Student: The target is a helix-turn-helix domain-containing protein from Bacillales, possibly just one domain of it: MSKNYSFNSKEDFIKLVQTEILTSSEVLEELQISRQSLNSLVKRGKLVPIKELPRDRMFLREDVEARKEAAKELHAKYRPYDE

The starting binder is a nanobody: EVQLVESGGGVVQPGGSLRLSCAASGFTFSRFAMYWYRQAAGIERELIASIFSVGATLYVDSVKGRFTISRDNSENTMYLQMNSLRAEDTGLYYCARRNGRRIPLPGDNLDEYYYWGQGTLVTVSS

Here is the predicted structure of the unmutated complex.
Amino acid sequence: MSKNYSFNSKEDFIKLVQTEILTSSEVLEELQISRQSLNSLVKRGKLVPIKELPRDRMFLREDVEARKEAAKELHAKYRPYDE
Amino acid sequence: EVQLVESGGGVVQPGGSLRLSCAASGFTFSRFAMYWYRQAAGIERELIASIFSVGATLYVDSVKGRFTISRDNSENTMYLQMNSLRAEDTGLYYCARRNGRRIPLPGDNLDEYYYWGQGTLVTVSS
Repeated sequence: MSKNYSFNSKEDFIKLVQTEILTSSEVLEELQISRQSLNSLVKRGKLVPIKELPRDRMFLREDVEARKEAAKELHAKYRPYDE
Repeated sequence: EVQLVESGGGVVQPGGSLRLSCAASGFTFSRFAMYWYRQAAGIERELIASIFSVGATLYVDSVKGRFTISRDNSENTMYLQMNSLRAEDTGLYYCARRNGRRIPLPGDNLDEYYYWGQGTLVTVSS
């Protein structure tokens, strides 16, 4: 059987959900990209949703932050003076 | 580059305490969940505690009440306070951050889904 993990409280669980799970619209704002670009990232496996819905997706904030890092590294490679 | 460096491991008697540290660099530490794993000889790495950017924590039941994960975002450092240590806590302790790939599934090689430190050895023996 899998190992058991526990939260400190119901409130911590709710806070975690509110902060760590992002919808597609929130991801567009966080990454400053178009929906077309988000769809491309998902299709290419560069950002993987944790849940697919009929008209939306859900993502982990830590995966979105890692995508920001990747984008920042690519930008710095081609435009090193854009700090 | 993302770098994680653990320290604080050592040899202690059962019932003793140790405090592990994980120094992080190369990323915005405060924005990421951080994880402690441990690995006993002959066993796969086991997630034992998580701390999220908002401070929420998760523990595997075998360490809950004995171990406390914490972070100091101003020092880019995560900690694991280990109290009431037992022989079964012996192993290599790794700090980890997810690298942004999908959540690993059963059978996946965890090395492909996290940035890892080199580990710090904890030995609990009488």

How does it sit?

Tutor: The structures and binding effects here are predictions, presumably sensible estimates, but nothing is measured. Numbering runs sequentially along each chain, without an antibody scheme.

The binder's CDR2 and neighboring framework lie along the target's loop from Lys3 to Asn8, and CDR2 also reaches the helix carrying Leu16 and Glu20. CDR1 and CDR3 meet an acidic target helix bearing Glu62, Asp63, Glu65 and Glu69. CDR3 also rests against the target's Val48, Ile50 and Leu60.

Student: Taking that as the current lead, what does glutamine in place of Arg31 do in CDR1?

Tutor: The calculation disfavors it. Arg31 forms a salt bridge with the target's Glu65, despite the like charges of target Arg61 and Lys68 nearby. The mutant cannot be placed reliably, but losing that charge pair is a plausible cost.

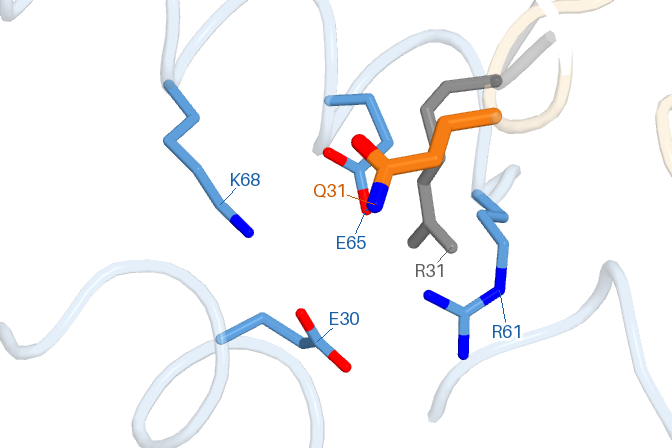
Glutamine (orange) in place of Arg31 (gray), with target Glu30, Arg61, Glu65 and Lys68 in blue. Here and below, any dashes link polar atoms that lie close in one sampled model; the text follows the consensus of the predictions, so the two can differ.

Student: What about histidine in place of Thr57, together with tyrosine in place of Arg102?

Tutor: That pair is disfavored. In CDR2, Thr57 hydrogen-bonds to target Asn8, while Arg102 in CDR3 leans on target Val48. The rings may fit poorly, but the mutant's position is uncertain and neither mutation can be singled out.

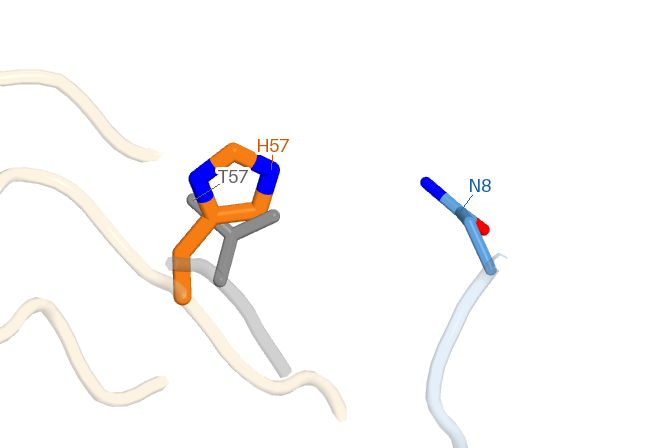
Histidine in place of Thr57, beside target Asn8.

Student: And lysine in place of Arg97, in CDR3?

Tutor: It is disfavored too. Arg97 makes a salt bridge with target Glu69, and no dependable arrangement emerges with lysine. Since the charge is retained, arginine's reach or its broad hydrogen-bonding tip probably matters.

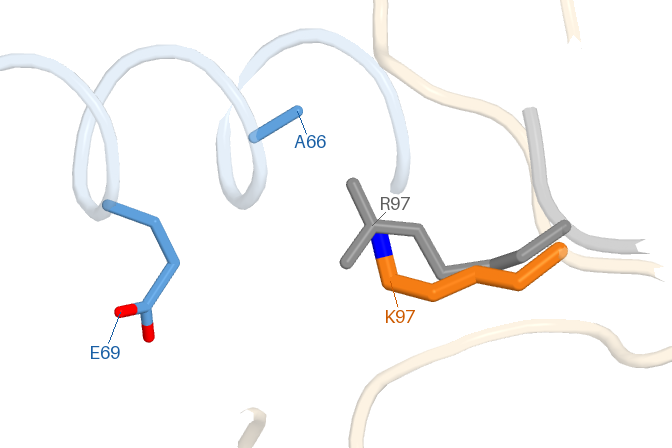
Lysine in place of Arg97, with target Ala66 and Glu69.

Student: How does tyrosine in place of Phe52 fare in CDR2?

Tutor: The calculation favors it, making this the current lead. Both rings lie against target Leu16 and Glu20, while binder Phe32 loses its contact with target Glu62. A hydroxyl may suit this partly polar patch, though no new hydrogen bond appears to explain the gain.

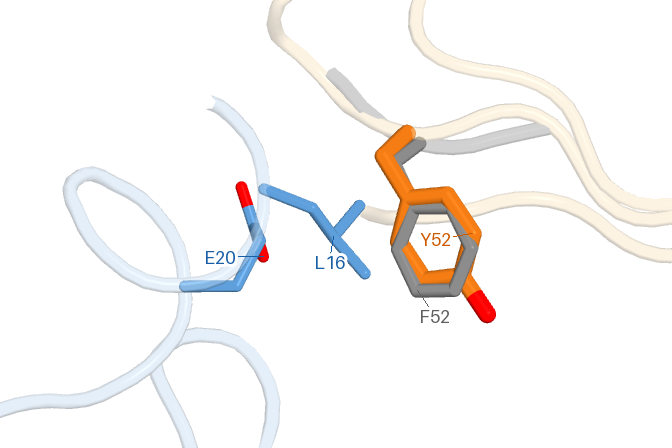
Tyrosine in place of Phe52, with target Leu16 and Glu20.

Student: Suppose CDR2 also has asparagine in place of Val54 and lysine in place of Tyr59?

Tutor: This mutant is favored, and both mutations carry forward. Val54 simply touched target Lys15 and Thr19, whereas asparagine hydrogen-bonds to Thr19 and the Lys15 backbone. Position 59 keeps its backbone bond with target Ser6, although binder Lys64 loses a bond to the target's Phe7 backbone. The new polar contacts could explain the gain, but lysine may contribute.

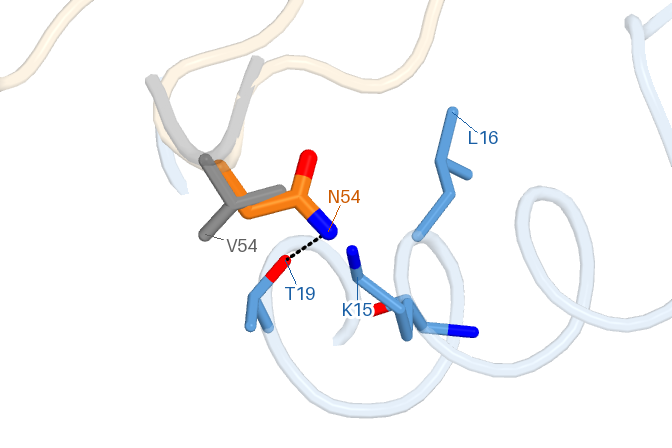
Asparagine in place of Val54, with target Lys15, Leu16 and Thr19.

Student: Back in CDR1, what happens with tyrosine in place of Phe32?

Tutor: It is strongly disfavored by the calculation. Phe32 nestles among target Glu62, Glu65, Ala66 and Glu69. The mutant has no trustworthy placement, so I can only infer that the site lacks room for an added hydroxyl.

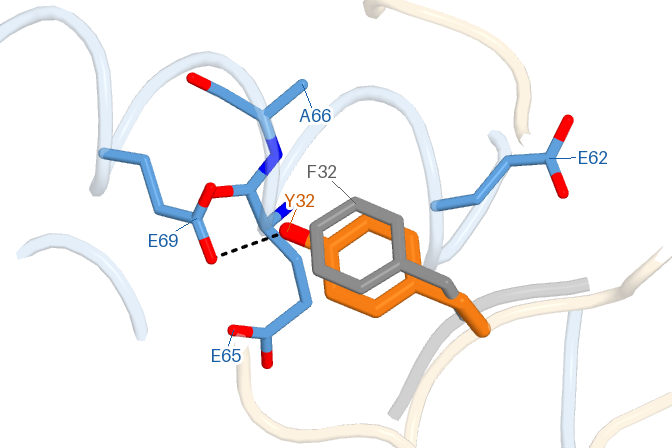
Tyrosine in place of Phe32, with target Glu62, Glu65, Ala66 and Glu69.

Student: What of lysine in place of both Tyr35 and Gly100?

Tutor: The calculation heavily disfavors that combination. Tyr35 in CDR1 hydrogen-bonds to target Glu62, and Gly100 in CDR3 grazes target Asp63 and Ala66. Positive charges might seem suited to this acidic helix, yet the complex becomes uncertain. A lost hydrogen bond, crowding at the glycine, or both could be responsible.

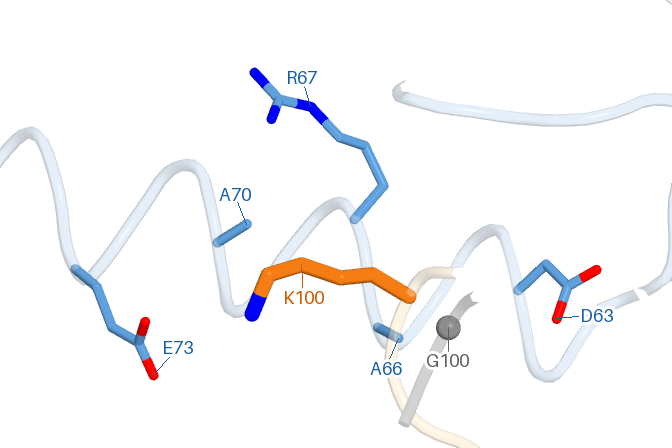
Lysine in place of Gly100, with target Asp63, Ala66, Arg67, Ala70 and Glu73.

Student: And tryptophan in place of Phe32, with phenylalanine in place of Leu58?

Tutor: Again, strongly disfavored. Leu58 in CDR2 lies along target Tyr5, Ser6 and Phe7, while Phe32 sits against the acidic helix. Both side chains grow, and no clear docking results. That fits a tight site at position 32, although position 58 may share the blame.

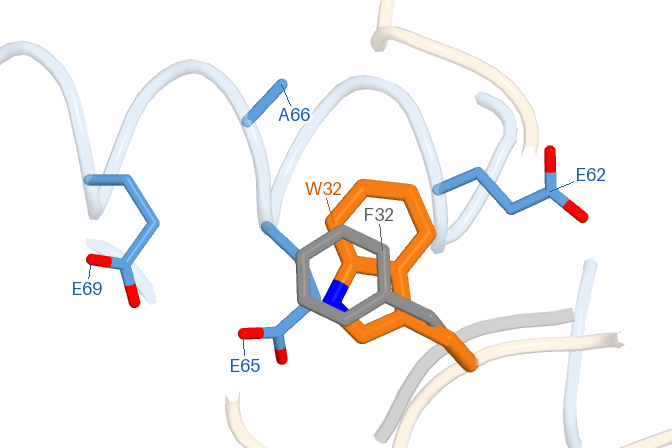
Tryptophan in place of Phe32, with target Glu62, Glu65, Ala66 and Glu69.

Student: Does leucine in place of Phe27 change anything?

Tutor: Yes, it is disfavored. This CDR1 phenylalanine only brushes target Glu69, and leucine makes no lasting contact. Binder Thr28 gains a hydrogen bond to Glu69, but binder Arg98 loses its salt bridge with target Glu62. Phe27 may therefore help indirectly, by supporting the binding loops.

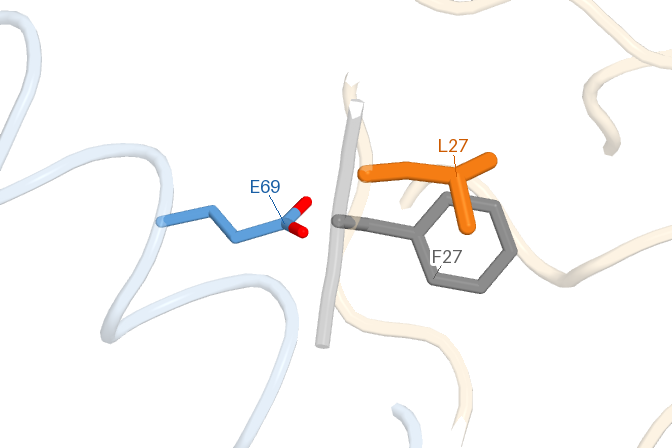
Leucine in place of Phe27, with target Glu69.

Student: How about methionine in place of Leu58 and asparagine in place of Lys59?

Tutor: Against the current lead, they are disfavored. Methionine touches target Tyr5 and Phe7 but no longer Ser6, while position 59 keeps its backbone bond. In the framework, Lys64 gains a hydrogen bond to target Ser6, but Glu46 stops packing against target Lys3 and Leu47 loses its backbone bond to target Tyr5. The target loop seems less well seated.

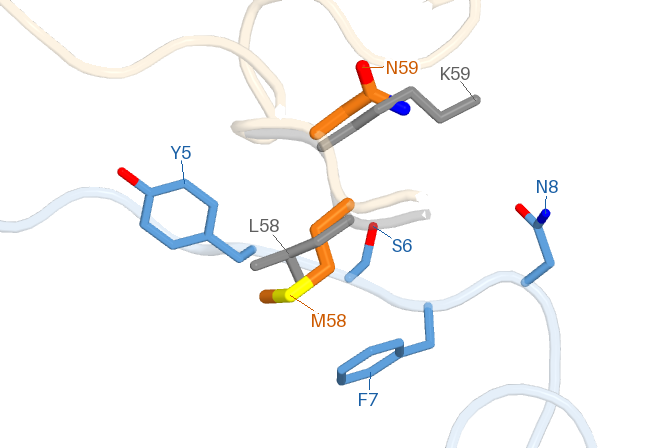
Methionine in place of Leu58 and asparagine in place of Lys59, with target Tyr5 through Asn8.

Student: In CDR3, what about valine in place of Gly100 and methionine in place of Ile103?

Tutor: The calculation disfavors them by a wide margin. Gly100 lies close to the acidic helix, and Ile103 makes a hydrophobic contact with target Leu60. The mutant's geometry is unresolved. As with lysine, a side chain at position 100 may crowd the helix, but neither mutant isolates that effect.

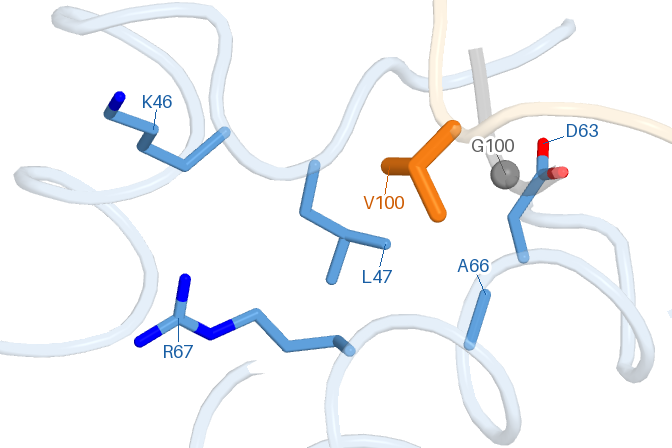
Valine in place of Gly100, with target Lys46, Leu47, Asp63, Ala66 and Arg67.

Student: And asparagine in place of Arg31, plus glycine in place of Arg102?

Tutor: That mutant is disfavored. Asparagine still reaches target Glu65, but a hydrogen bond replaces the salt bridge. Glycine retains little of Arg102's contact with target Val48. Either loss could weaken predicted binding.

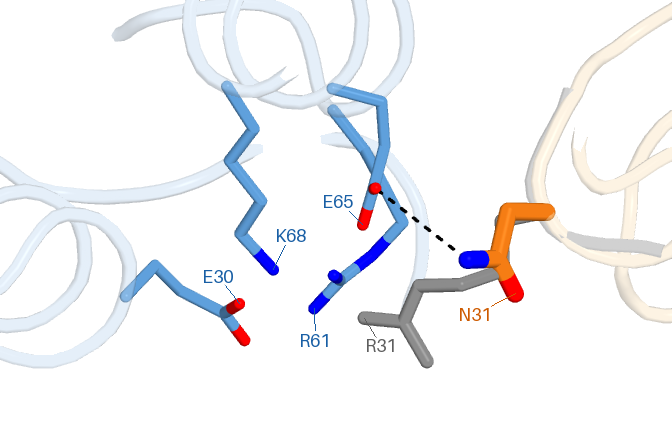
Asparagine in place of Arg31, with target Glu30, Arg61, Glu65 and Lys68.

Student: What does tryptophan in place of Tyr52 do?

Tutor: It is favored by the calculation and joins the current lead. Tryptophan keeps the contacts with target Leu16 and Glu20 and extends to Glu62. Its larger ring apparently helps by spanning both target helices.

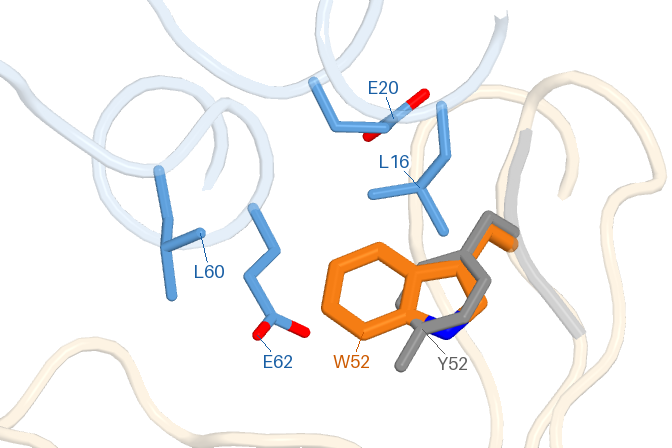
Tryptophan in place of Tyr52, with target Leu16, Glu20, Leu60 and Glu62.

Student: And aspartate in place of Lys59?

Tutor: This one is sharply disfavored. The backbone bond with target Ser6 disappears, leaving only glancing contacts with Asn4, Tyr5 and Ser6. Binder Glu46, Leu47 and Leu58 also lose contacts along that loop, though Lys64 gains a hydrogen bond to it. Tyrosine, lysine and asparagine all kept the backbone pairing, so the negative charge may be what upsets it.

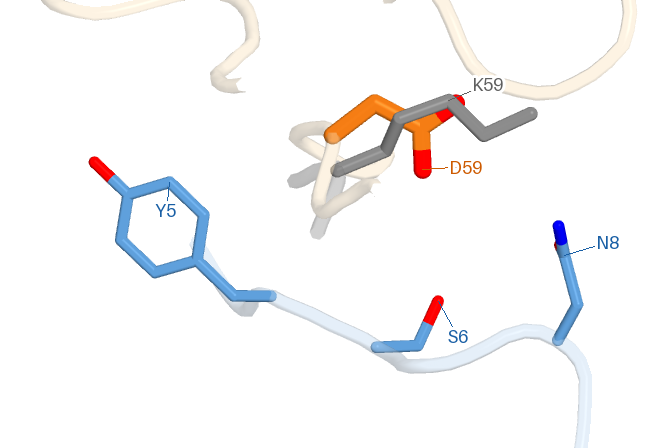
Aspartate in place of Lys59, with target Tyr5, Ser6 and Asn8.

Student: What about valine in place of Ala56 and isoleucine in place of Leu58?

Tutor: The calculation favors this CDR2 pair, which becomes the current lead. Alanine touched only target Leu16, while valine also reaches Phe7 and Asp12. Isoleucine stays against target Tyr5 and Phe7 but gives up Ser6. Better filling between the target's loop and helix is a plausible reason, though the credit cannot be divided.

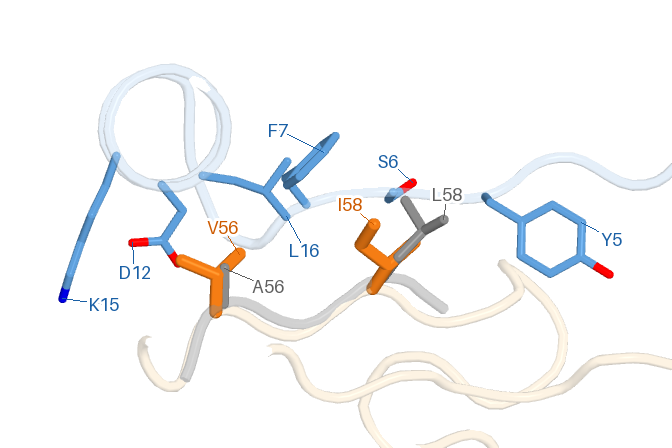
Valine in place of Ala56 and isoleucine in place of Leu58, with target Tyr5, Ser6, Phe7, Asp12, Lys15 and Leu16.

Student: How does glutamine in place of Arg97 compare?

Tutor: It is strongly disfavored. The salt bridge with target Glu69 vanishes, and glutamine finds no stable partner. A new bond from binder Thr28's backbone to Glu69 evidently fails to compensate. Taken with the lysine mutant, this suggests that both charge and shape matter here.

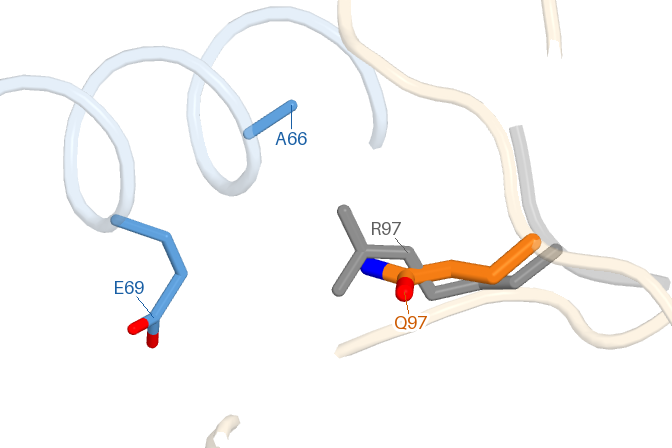
Glutamine in place of Arg97, with target Ala66 and Glu69.

Student: What happens with asparagine in place of Arg31 and valine in place of Trp52?

Tutor: The calculation greatly disfavors them. In the current lead, Trp52 covers target Leu16, Glu20, Leu60 and Glu62, and Arg31 pairs with target Glu65. The mutant cannot be positioned with confidence, but valine is probably too small for that surface, and asparagine lacks the charge for a salt bridge.

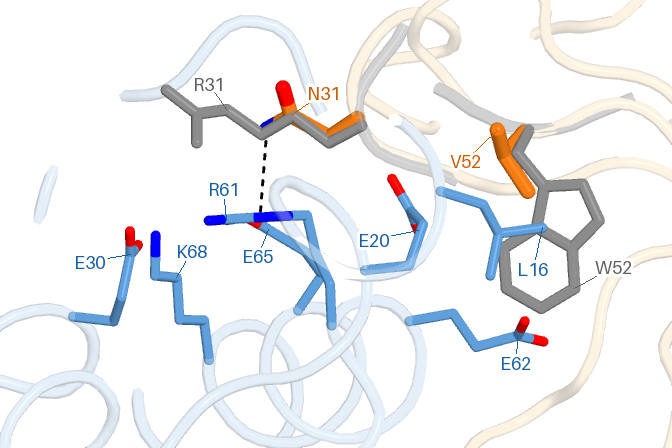
Asparagine in place of Arg31 and valine in place of Trp52, with target residues including Leu16, Glu20, Glu62 and Glu65.

Student: And asparagine in place of Arg31 with leucine in place of Ile58?

Tutor: That is disfavored, though less severely. Position 31 again trades its salt bridge for a hydrogen bond, and leucine regains target Ser6. In the framework, Ser50 gains a hydrogen bond to target Tyr5, while Leu47 loses its bond and Val60 its packing there. Binder Asp61 swaps packing for another hydrogen bond at target Asn4. The milder outcome hints that valine caused much of the previous mutant's penalty.

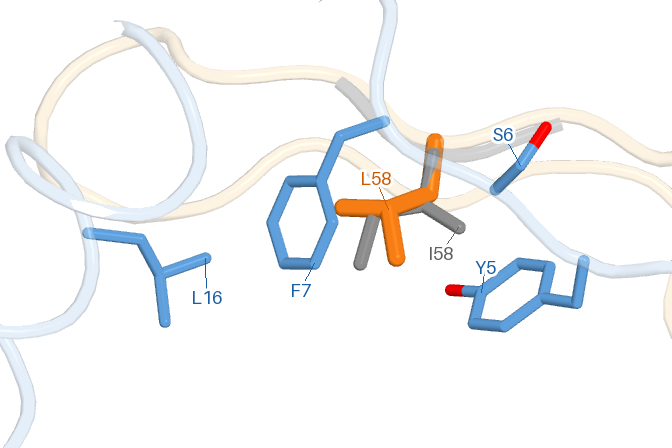
Leucine in place of Ile58, with target Tyr5, Ser6, Phe7 and Leu16.

Student: Which design ranks highest overall?

Tutor: The current lead, with Trp52, Asn54, Val56, Ile58 and Lys59, all in CDR2. It is strongly favored over the start, and its interface is confidently predicted.

Its sequence is: EVQLVESGGGVVQPGGSLRLSCAASGFTFSRFAMYWYRQAAGIERELIASIWSNGVTIKVDSVKGRFTISRDNSENTMYLQMNSLRAEDTGLYYCARRNGRRIPLPGDNLDEYYYWGQGTLVTVSS

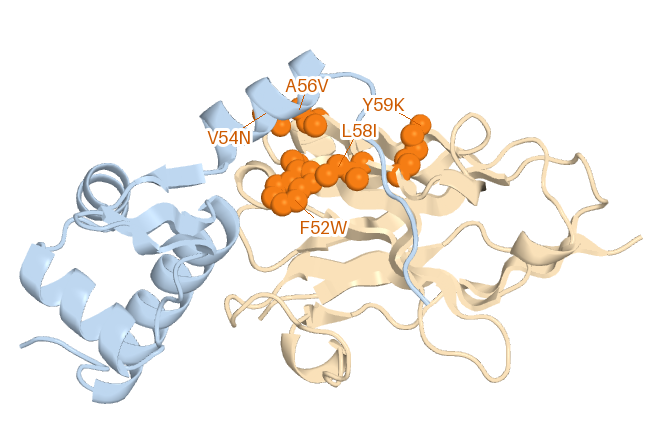
The whole complex, with the target pale blue, the binder pale orange and side chains that differ from the start as orange spheres.

Student: So what does this target want from a binder?

Tutor: Along the target's acidic helix, the predictions favor binder arginines at 31 and 97, paired with Glu65 and Glu69, and phenylalanine at 32. The top design also keeps Tyr35 and Arg98 against target Glu62, and Arg102 and Ile103 on the neighboring hydrophobic surface, though none is assessed alone.

In CDR2, they favor a large aromatic at 52, with tryptophan ranking highest. Paired mutations support a hydrogen-bonding side chain at 54 and branched hydrophobic ones at 56 and 58. Position 59 should preserve the backbone pairing with target Ser6, as lysine does.

The predictions argue against larger rings at 32, aspartate at 59, leucine at 27, and replacing Arg31 or Arg97. With less certainty, because other mutations accompany them, they also discourage a small residue at 52 and added bulk at Gly100.